An exposed loop surface that mixes hydrophobic and charged side chains poses an awkward problem: a binder has to cover the greasy parts without stripping water from charges it cannot pair. The site here was such a surface on (R)-2-hydroxyglutarate dehydrogenase (hgdH) from Acidaminococcus fermentans, and the binder was a 121-residue nanobody. All structures and outcomes below were computed, not measured.

Target sequence: MKVLCYGVRDVELPIFEACNKEFGYDIKCVPDYLNTKETAEMAAGFDAVILRGNCFANKQNLDIYKKLGVKYILTRTAGTDHIDKEYAKELGFPMAFVPRYSPNAIAELAVTQAMMLLRHTAYTTSRTAKKNFKVDAFMFSKEVRNCTVGVVGLGRIGRVAAQIFHGMGATVIGEDVFEIKGIEDYCTQVSLDEVLEKSDIITIHAPYIKENGAVVTRDFLKKMKDGAILVNCARGQLVDTEAVIEAVESGKLGGYGCDVLDGEASVFGKDLEGQKLENPLFEKLVDLYPRVLITPHLGSYTDEAVKNMVEVSYQNLKDLAETGDCPNKIK

Starting nanobody: QLQLVESGGGLVQPGGSLRLSCAASGFTFSSYAMAWVRQPHGKGLEYIATISYSGSTTYYSDSVKGRFTISRDNAKNTLYLQMNSLKPEDTAMYYCARDIYVDSGRTYDYKGQGTQVTVSS

Numbering runs sequentially along each chain, not by an antibody scheme. Substitutions always refer to the nanobody.

## T57R/D99T/R106K

The starting design could not be placed reliably on the target, so Thr57, Asp99 and Arg106 had no assignable partners. With T57R/D99T/R106K, predicted binding matched that poor baseline. The variant could not be placed either and was dropped.

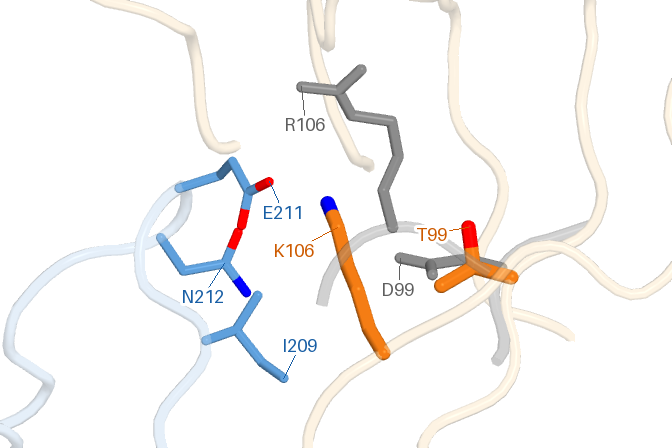
R106K and D99T near target Ile209, Glu211 and Asn212, with the old binder overlaid on the new pose (old side chains gray, new ones orange, target residues blue). Dashes in these pictures mark polar contacts in a single prediction; the discussion ignores those that don't recur across predictions.

## A33G/D99L/R106K

A33G/D99L/R106K removed a methyl group, made an acidic position hydrophobic and exchanged one base for another, all without known contacts. Neither the variant nor the start was the better predicted binder. Its placement remained uncertain, and the start was retained.

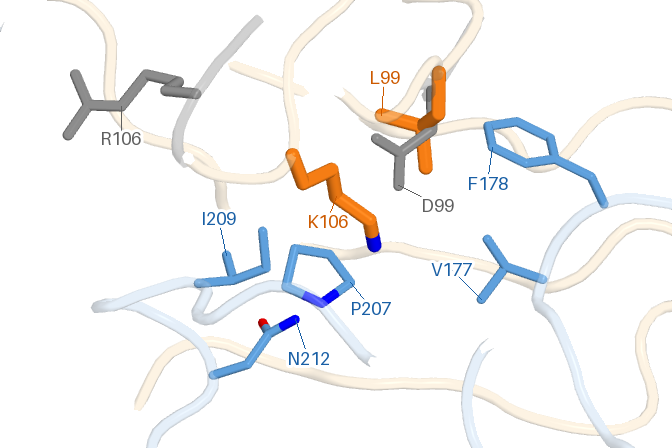
R106K and D99L near target Val177, Phe178 and Ile209, with the old binder overlaid on the new pose.

## T50L/D99T/R106K

Thr50, like Asp99 and Arg106, had no defined partner. Given T50L/D99T/R106K, modelled binding stayed just as poor. No dependable interface emerged, and the substitutions were discarded.

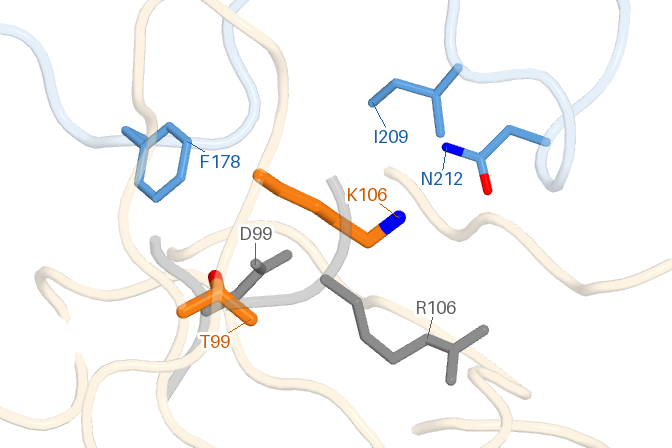
R106K and D99T near target Phe178, Ile209 and Asn212, with the old binder overlaid on the new pose.

## D99T

D99T alone replaced the unplaced aspartate with a small neutral residue. According to the model, binding was unaffected and the pose still unreliable. Despite the tie, this variant became the working design.

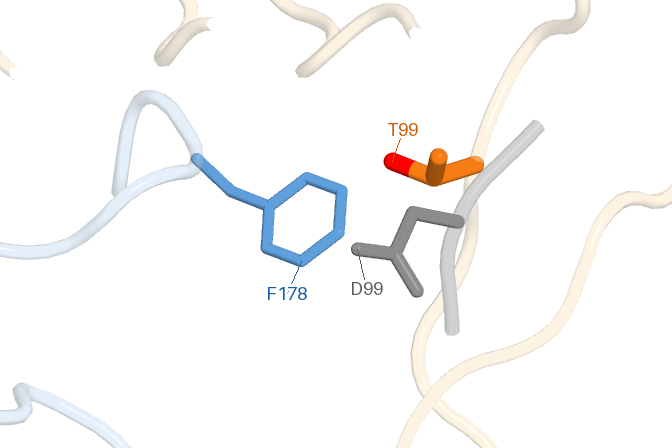
D99T beside target Phe178.

## Y101F/R106Y

Y101F/R106Y removed a hydroxyl and traded a charge for a ring in CDR3, the third binding loop, where neither residue had established contacts. No net effect on predicted binding followed. The pose stayed unresolved, and neither substitution was kept.

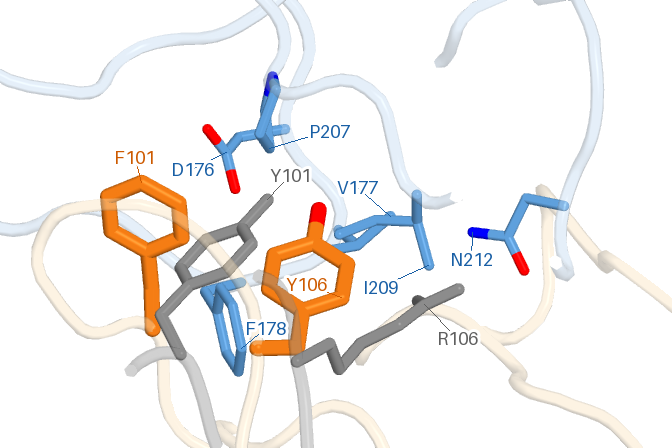
Y101F/R106Y near target Asp176, Val177, Phe178 and Ile209.

## V102E/R106K

V102E/R106K added an acid and swapped a base at two positions still lacking defined partners. In the prediction it far outperformed the working design, which it replaced.

The nanobody now had a credible pose, with its Ala33 and Tyr101 against target Val177 and Phe178. Yet neither Glu102 nor Lys106 touched the target consistently, so their contacts did not explain the gain.

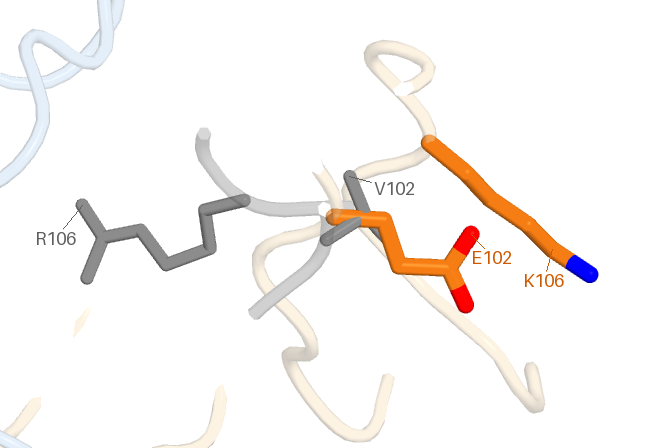
V102E/R106K with the old binder overlaid on the new pose and no target residue near enough to draw.

## E102V/K106F

E102V/K106F made two charged residues hydrophobic, neither of which had a lasting target contact. Of the two designs, the better predicted binder was the working design.

Phe106 lay against target Phe178 and Ile209. Binder Tyr101 gained a hydrogen bond to target Asp176 but left Val177 and Ile209, while binder Tyr32 lost target Phe178. Those losses may have outweighed the new packing.

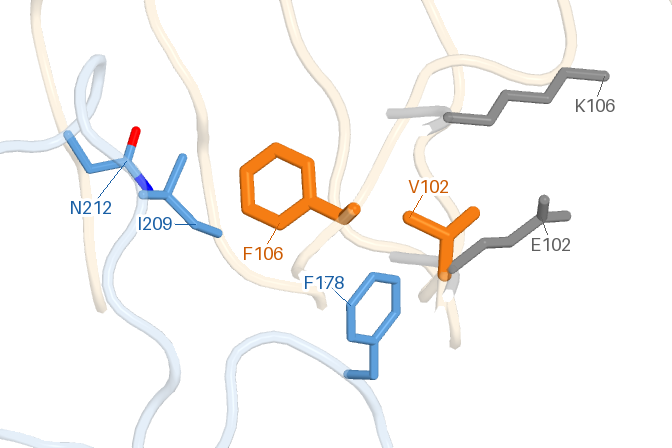
E102V/K106F near target Phe178, Ile209 and Asn212, with the old binder overlaid on the new pose.

## A33V/E102V

A33V/E102V enlarged Ala33, which rested on target Val177 and Phe178, and removed the unpartnered Glu102. Expected binding dropped sharply, and the reliable pose disappeared. Valine may have crowded a tight spot at 33, although its effect could not be separated from that of E102V.

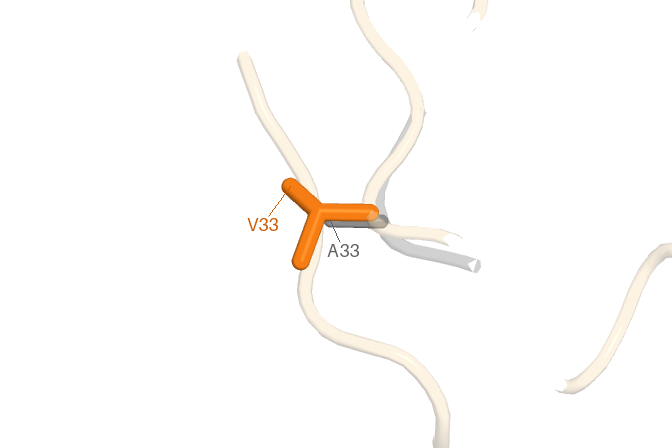
A33V with the old binder overlaid on the new pose and no target residue near enough to draw.

## Y101W/E102V/K106R

Before Y101W/E102V/K106R, Tyr101 contacted target Val177, Phe178, Pro207 and Ile209, while the other two residues had no regular partners. According to the model, the set greatly decreased binding.

Again the pose was lost. Tryptophan might have been too bulky, but the set also undid V102E/R106K, which could have been enough.

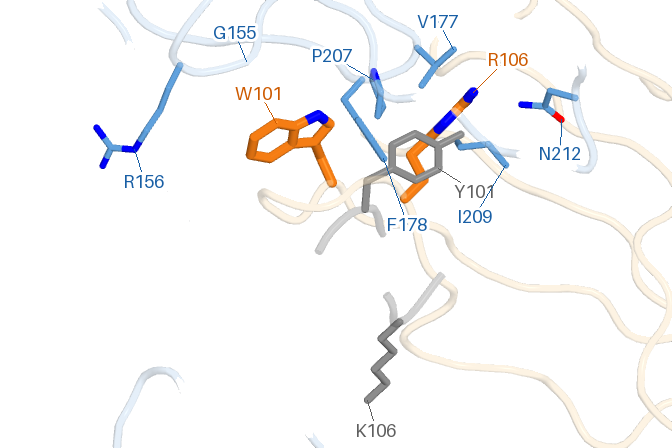
Y101W and K106R near target Arg156, Val177, Phe178, Pro207 and Ile209.

## T57R/Y59F/Y101R/E102V/K106W

In the working design, Thr57 grazed target Glu175 and Leu192, Tyr59 leaned on target Asn212, and Tyr101 covered the hydrophobic patch. Glu102 and Lys106 were unengaged. T57R/Y59F/Y101R/E102V/K106W changed all five. A large enhancement of predicted binding followed, and the set was carried forward.

Arg57 formed a salt bridge with target Glu175 and packed against Leu192. Arg101 bridged to target Asp176 while still touching Phe178. Trp106 covered target Val177, Phe178 and Ile209, and Phe59 met target Val177 and Asn212. Val102 stayed unengaged, and binder Thr99 replaced Tyr32 against target Phe178.

The likely benefit was a division of labour, with arginines pairing the acids and aromatic rings covering the hydrophobic patch. No single substitution could be credited.

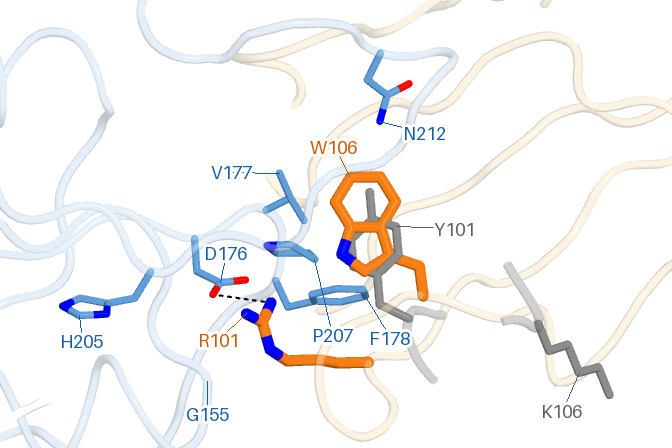
Y101R and K106W near target Asp176, Val177, Phe178 and Pro207.

## R101Y/V102E/W106L

R101Y/V102E/W106L replaced the arginine paired with target Asp176, the unengaged valine and the tryptophan over the hydrophobic patch. The variant was predicted to underperform the working design.

Tyr101 offered target Asp176 a hydrogen bond in place of the salt bridge, and Leu106 kept target Phe178 and Ile209 but missed Val177. Target Phe178 also switched from binder Thr99 back to Tyr32. Lost charge pairing, reduced coverage or both probably contributed.

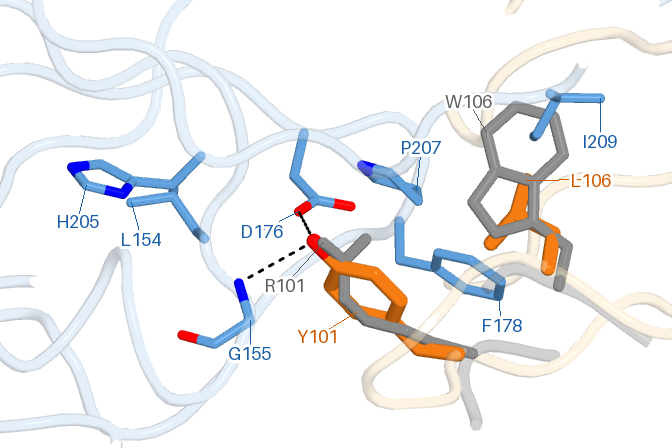
R101Y and W106L near target Asp176, Phe178, Pro207 and Ile209.

## S31Y/V102T/S104E

Among the residues changed by S31Y/V102T/S104E, only Ser31 held the target, hydrogen bonding to Glu179 through both backbone and side chain. Between variant and working design, the prediction favored the working design.

Tyr31 kept the backbone bond and lay against target Glu179 and Lys181, but lost the other hydrogen bond. Thr102 stayed unengaged. Glu104 reached target Ala78, the Gly79 backbone and Arg235, forming a salt bridge with the last. These additions apparently failed to offset losing the serine.

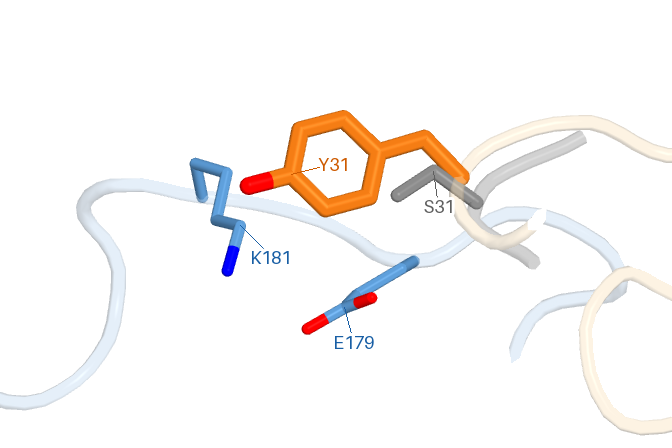
S31Y beside target Glu179 and Lys181.

## S56T/F59W/W106Y

Ser56 had no stable partner, Phe59 touched target Val177 and Asn212, and Trp106 covered target Val177, Phe178 and Ile209. Given S56T/F59W/W106Y, computed binding rose greatly, and this became the working design.

Tyr106 kept the tryptophan's partners and added target Pro207. Trp59 met the same residues as before with a larger ring system, and Thr56 remained unengaged. Redistributing aromatic bulk may have improved the fit, though the modest contact changes hardly explained so large a gain.

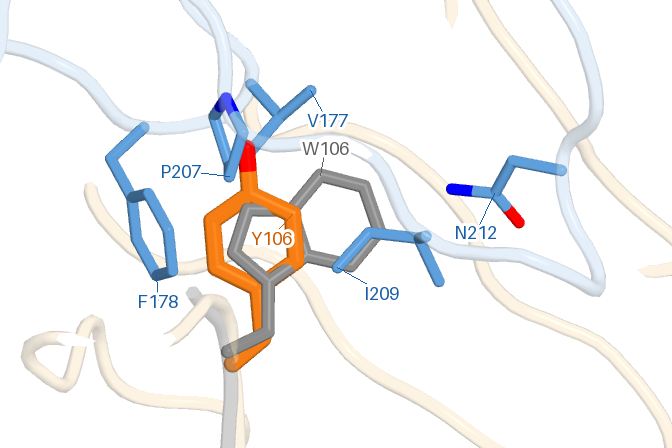
W106Y among target Val177, Phe178, Pro207 and Ile209.

## G16S/S104E

G16S/S104E altered two residues without persistent target contacts. The model left binding essentially unaffected, and the variant was not kept. Ser16 found no partner, while Glu104 sat near the like charge of target Asp81, apparently at little cost.

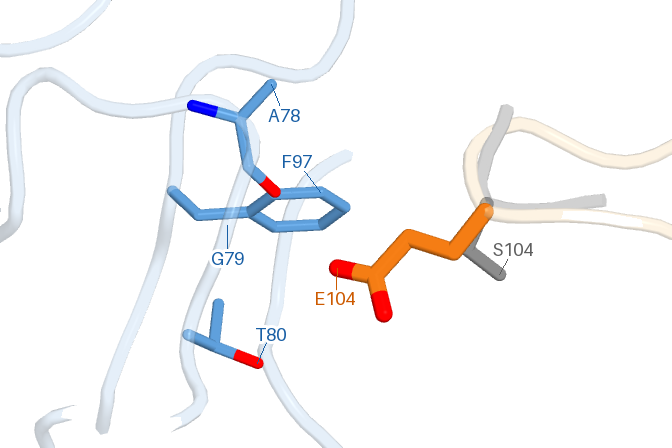
S104E near target Ala78, Gly79, Thr80 and Phe97.

## H41P/T99M

H41P/T99M changed an unengaged framework histidine and the threonine touching target Phe178. There was little net effect on predicted binding, so the working design stood. Pro41 made no lasting contact and Met99 still touched target Phe178, suggesting that threonine was already large enough.

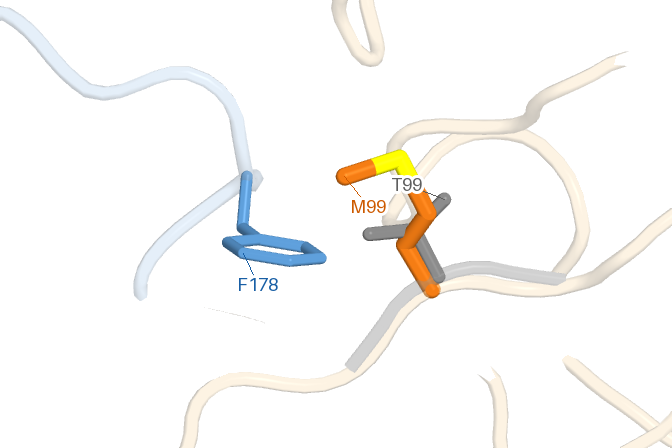
T99M beside target Phe178.

## Y47W

Y47W enlarged the ring resting against target Glu211. The variant roughly matched the working design in predicted binding and was not adopted.

Trp47 kept that contact. Elsewhere, binder Tyr53 gained a hydrogen bond to target Gln189, binder Asp103 packed against target Arg100, and binder Ala33 lost target Val177. These shifts may have cancelled out.

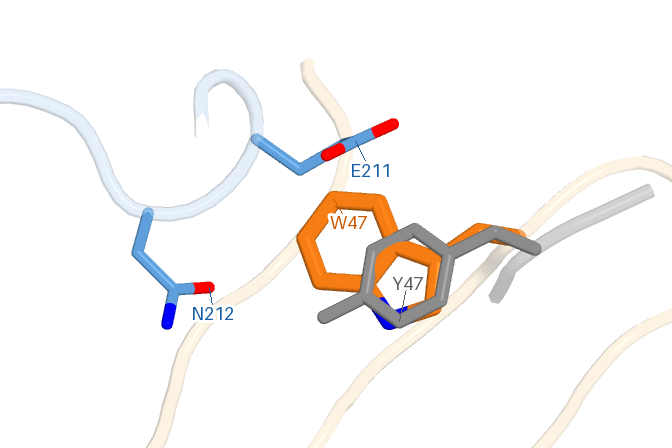
Y47W near target Glu211 and Asn212.

## V102T/S104E

V102T/S104E put a hydroxyl and an acid at two unengaged positions. Neither design was clearly the better predicted binder, so the working design stayed.

Thr102 found no partner, and Glu104 only brushed target Ala78, Phe97 and Pro207. This pointed to S31Y as the likely liability in S31Y/V102T/S104E, although the background had since changed.

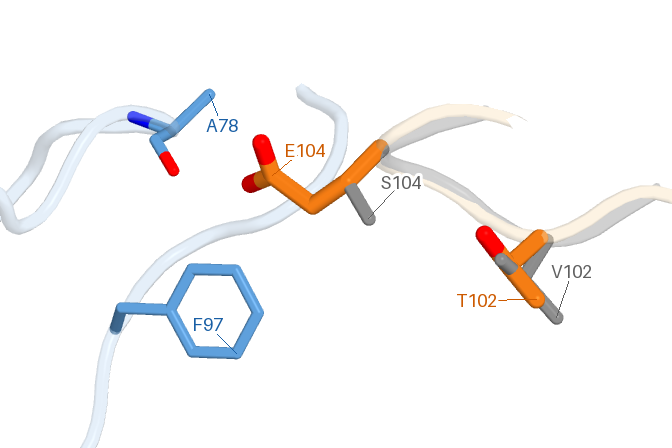
V102T/S104E near target Ala78 and Phe97.

## What the target wanted

The best design overall came from the S56T/F59W/W106Y variant. It carried S56T/T57R/Y59W/D99T/Y101R/R106Y relative to the start and was predicted to bind far better, with a confidently modelled interface.

Final sequence: QLQLVESGGGLVQPGGSLRLSCAASGFTFSSYAMAWVRQPHGKGLEYIATISYSGTRTWYSDSVKGRFTISRDNAKNTLYLQMNSLKPEDTAMYYCARTIRVDSGYTYDYKGQGTQVTVSS

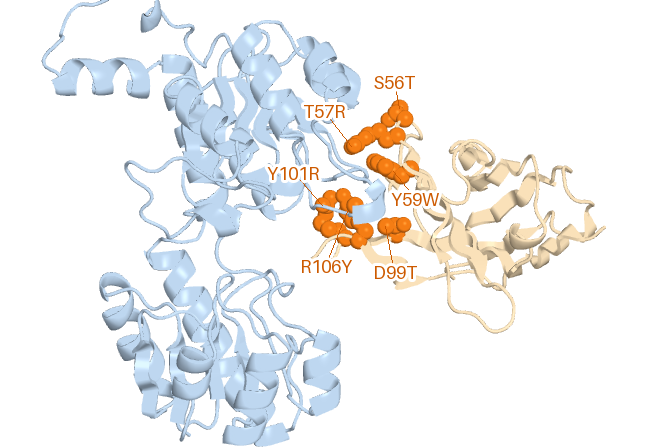
The whole final complex, with the target pale blue, the binder pale orange and side chains that differ from the start as orange spheres.

The predictions favored aromatic cover over target Val177, Phe178, Pro207 and Ile209. Binder Tyr106 spanned that patch, supported by Trp59, Tyr53 and the smaller Ala33, Ser52 and Thr99. Around it they favored complementary charges: binder Arg57 with target Glu175, binder Arg101 with target Asp176, and binder Asp103, which was never varied, with target Arg100 and Arg156. Backbone hydrogen bonds tied binder Tyr53 and Ser31 to target Val177 and Glu179, respectively.

Extra bulk at binder positions 47 and 99, or an acid at 104, brought no predicted benefit. Sets that enlarged Ser31 or Ala33, or removed Arg101 together with the ring at 106, fared worse, though each involved several substitutions. On that evidence, the predictions favored keeping 31 and 33 small, 57 and 101 positively charged, and 59 and 106 aromatic, with tryptophan and tyrosine the best pairing tried.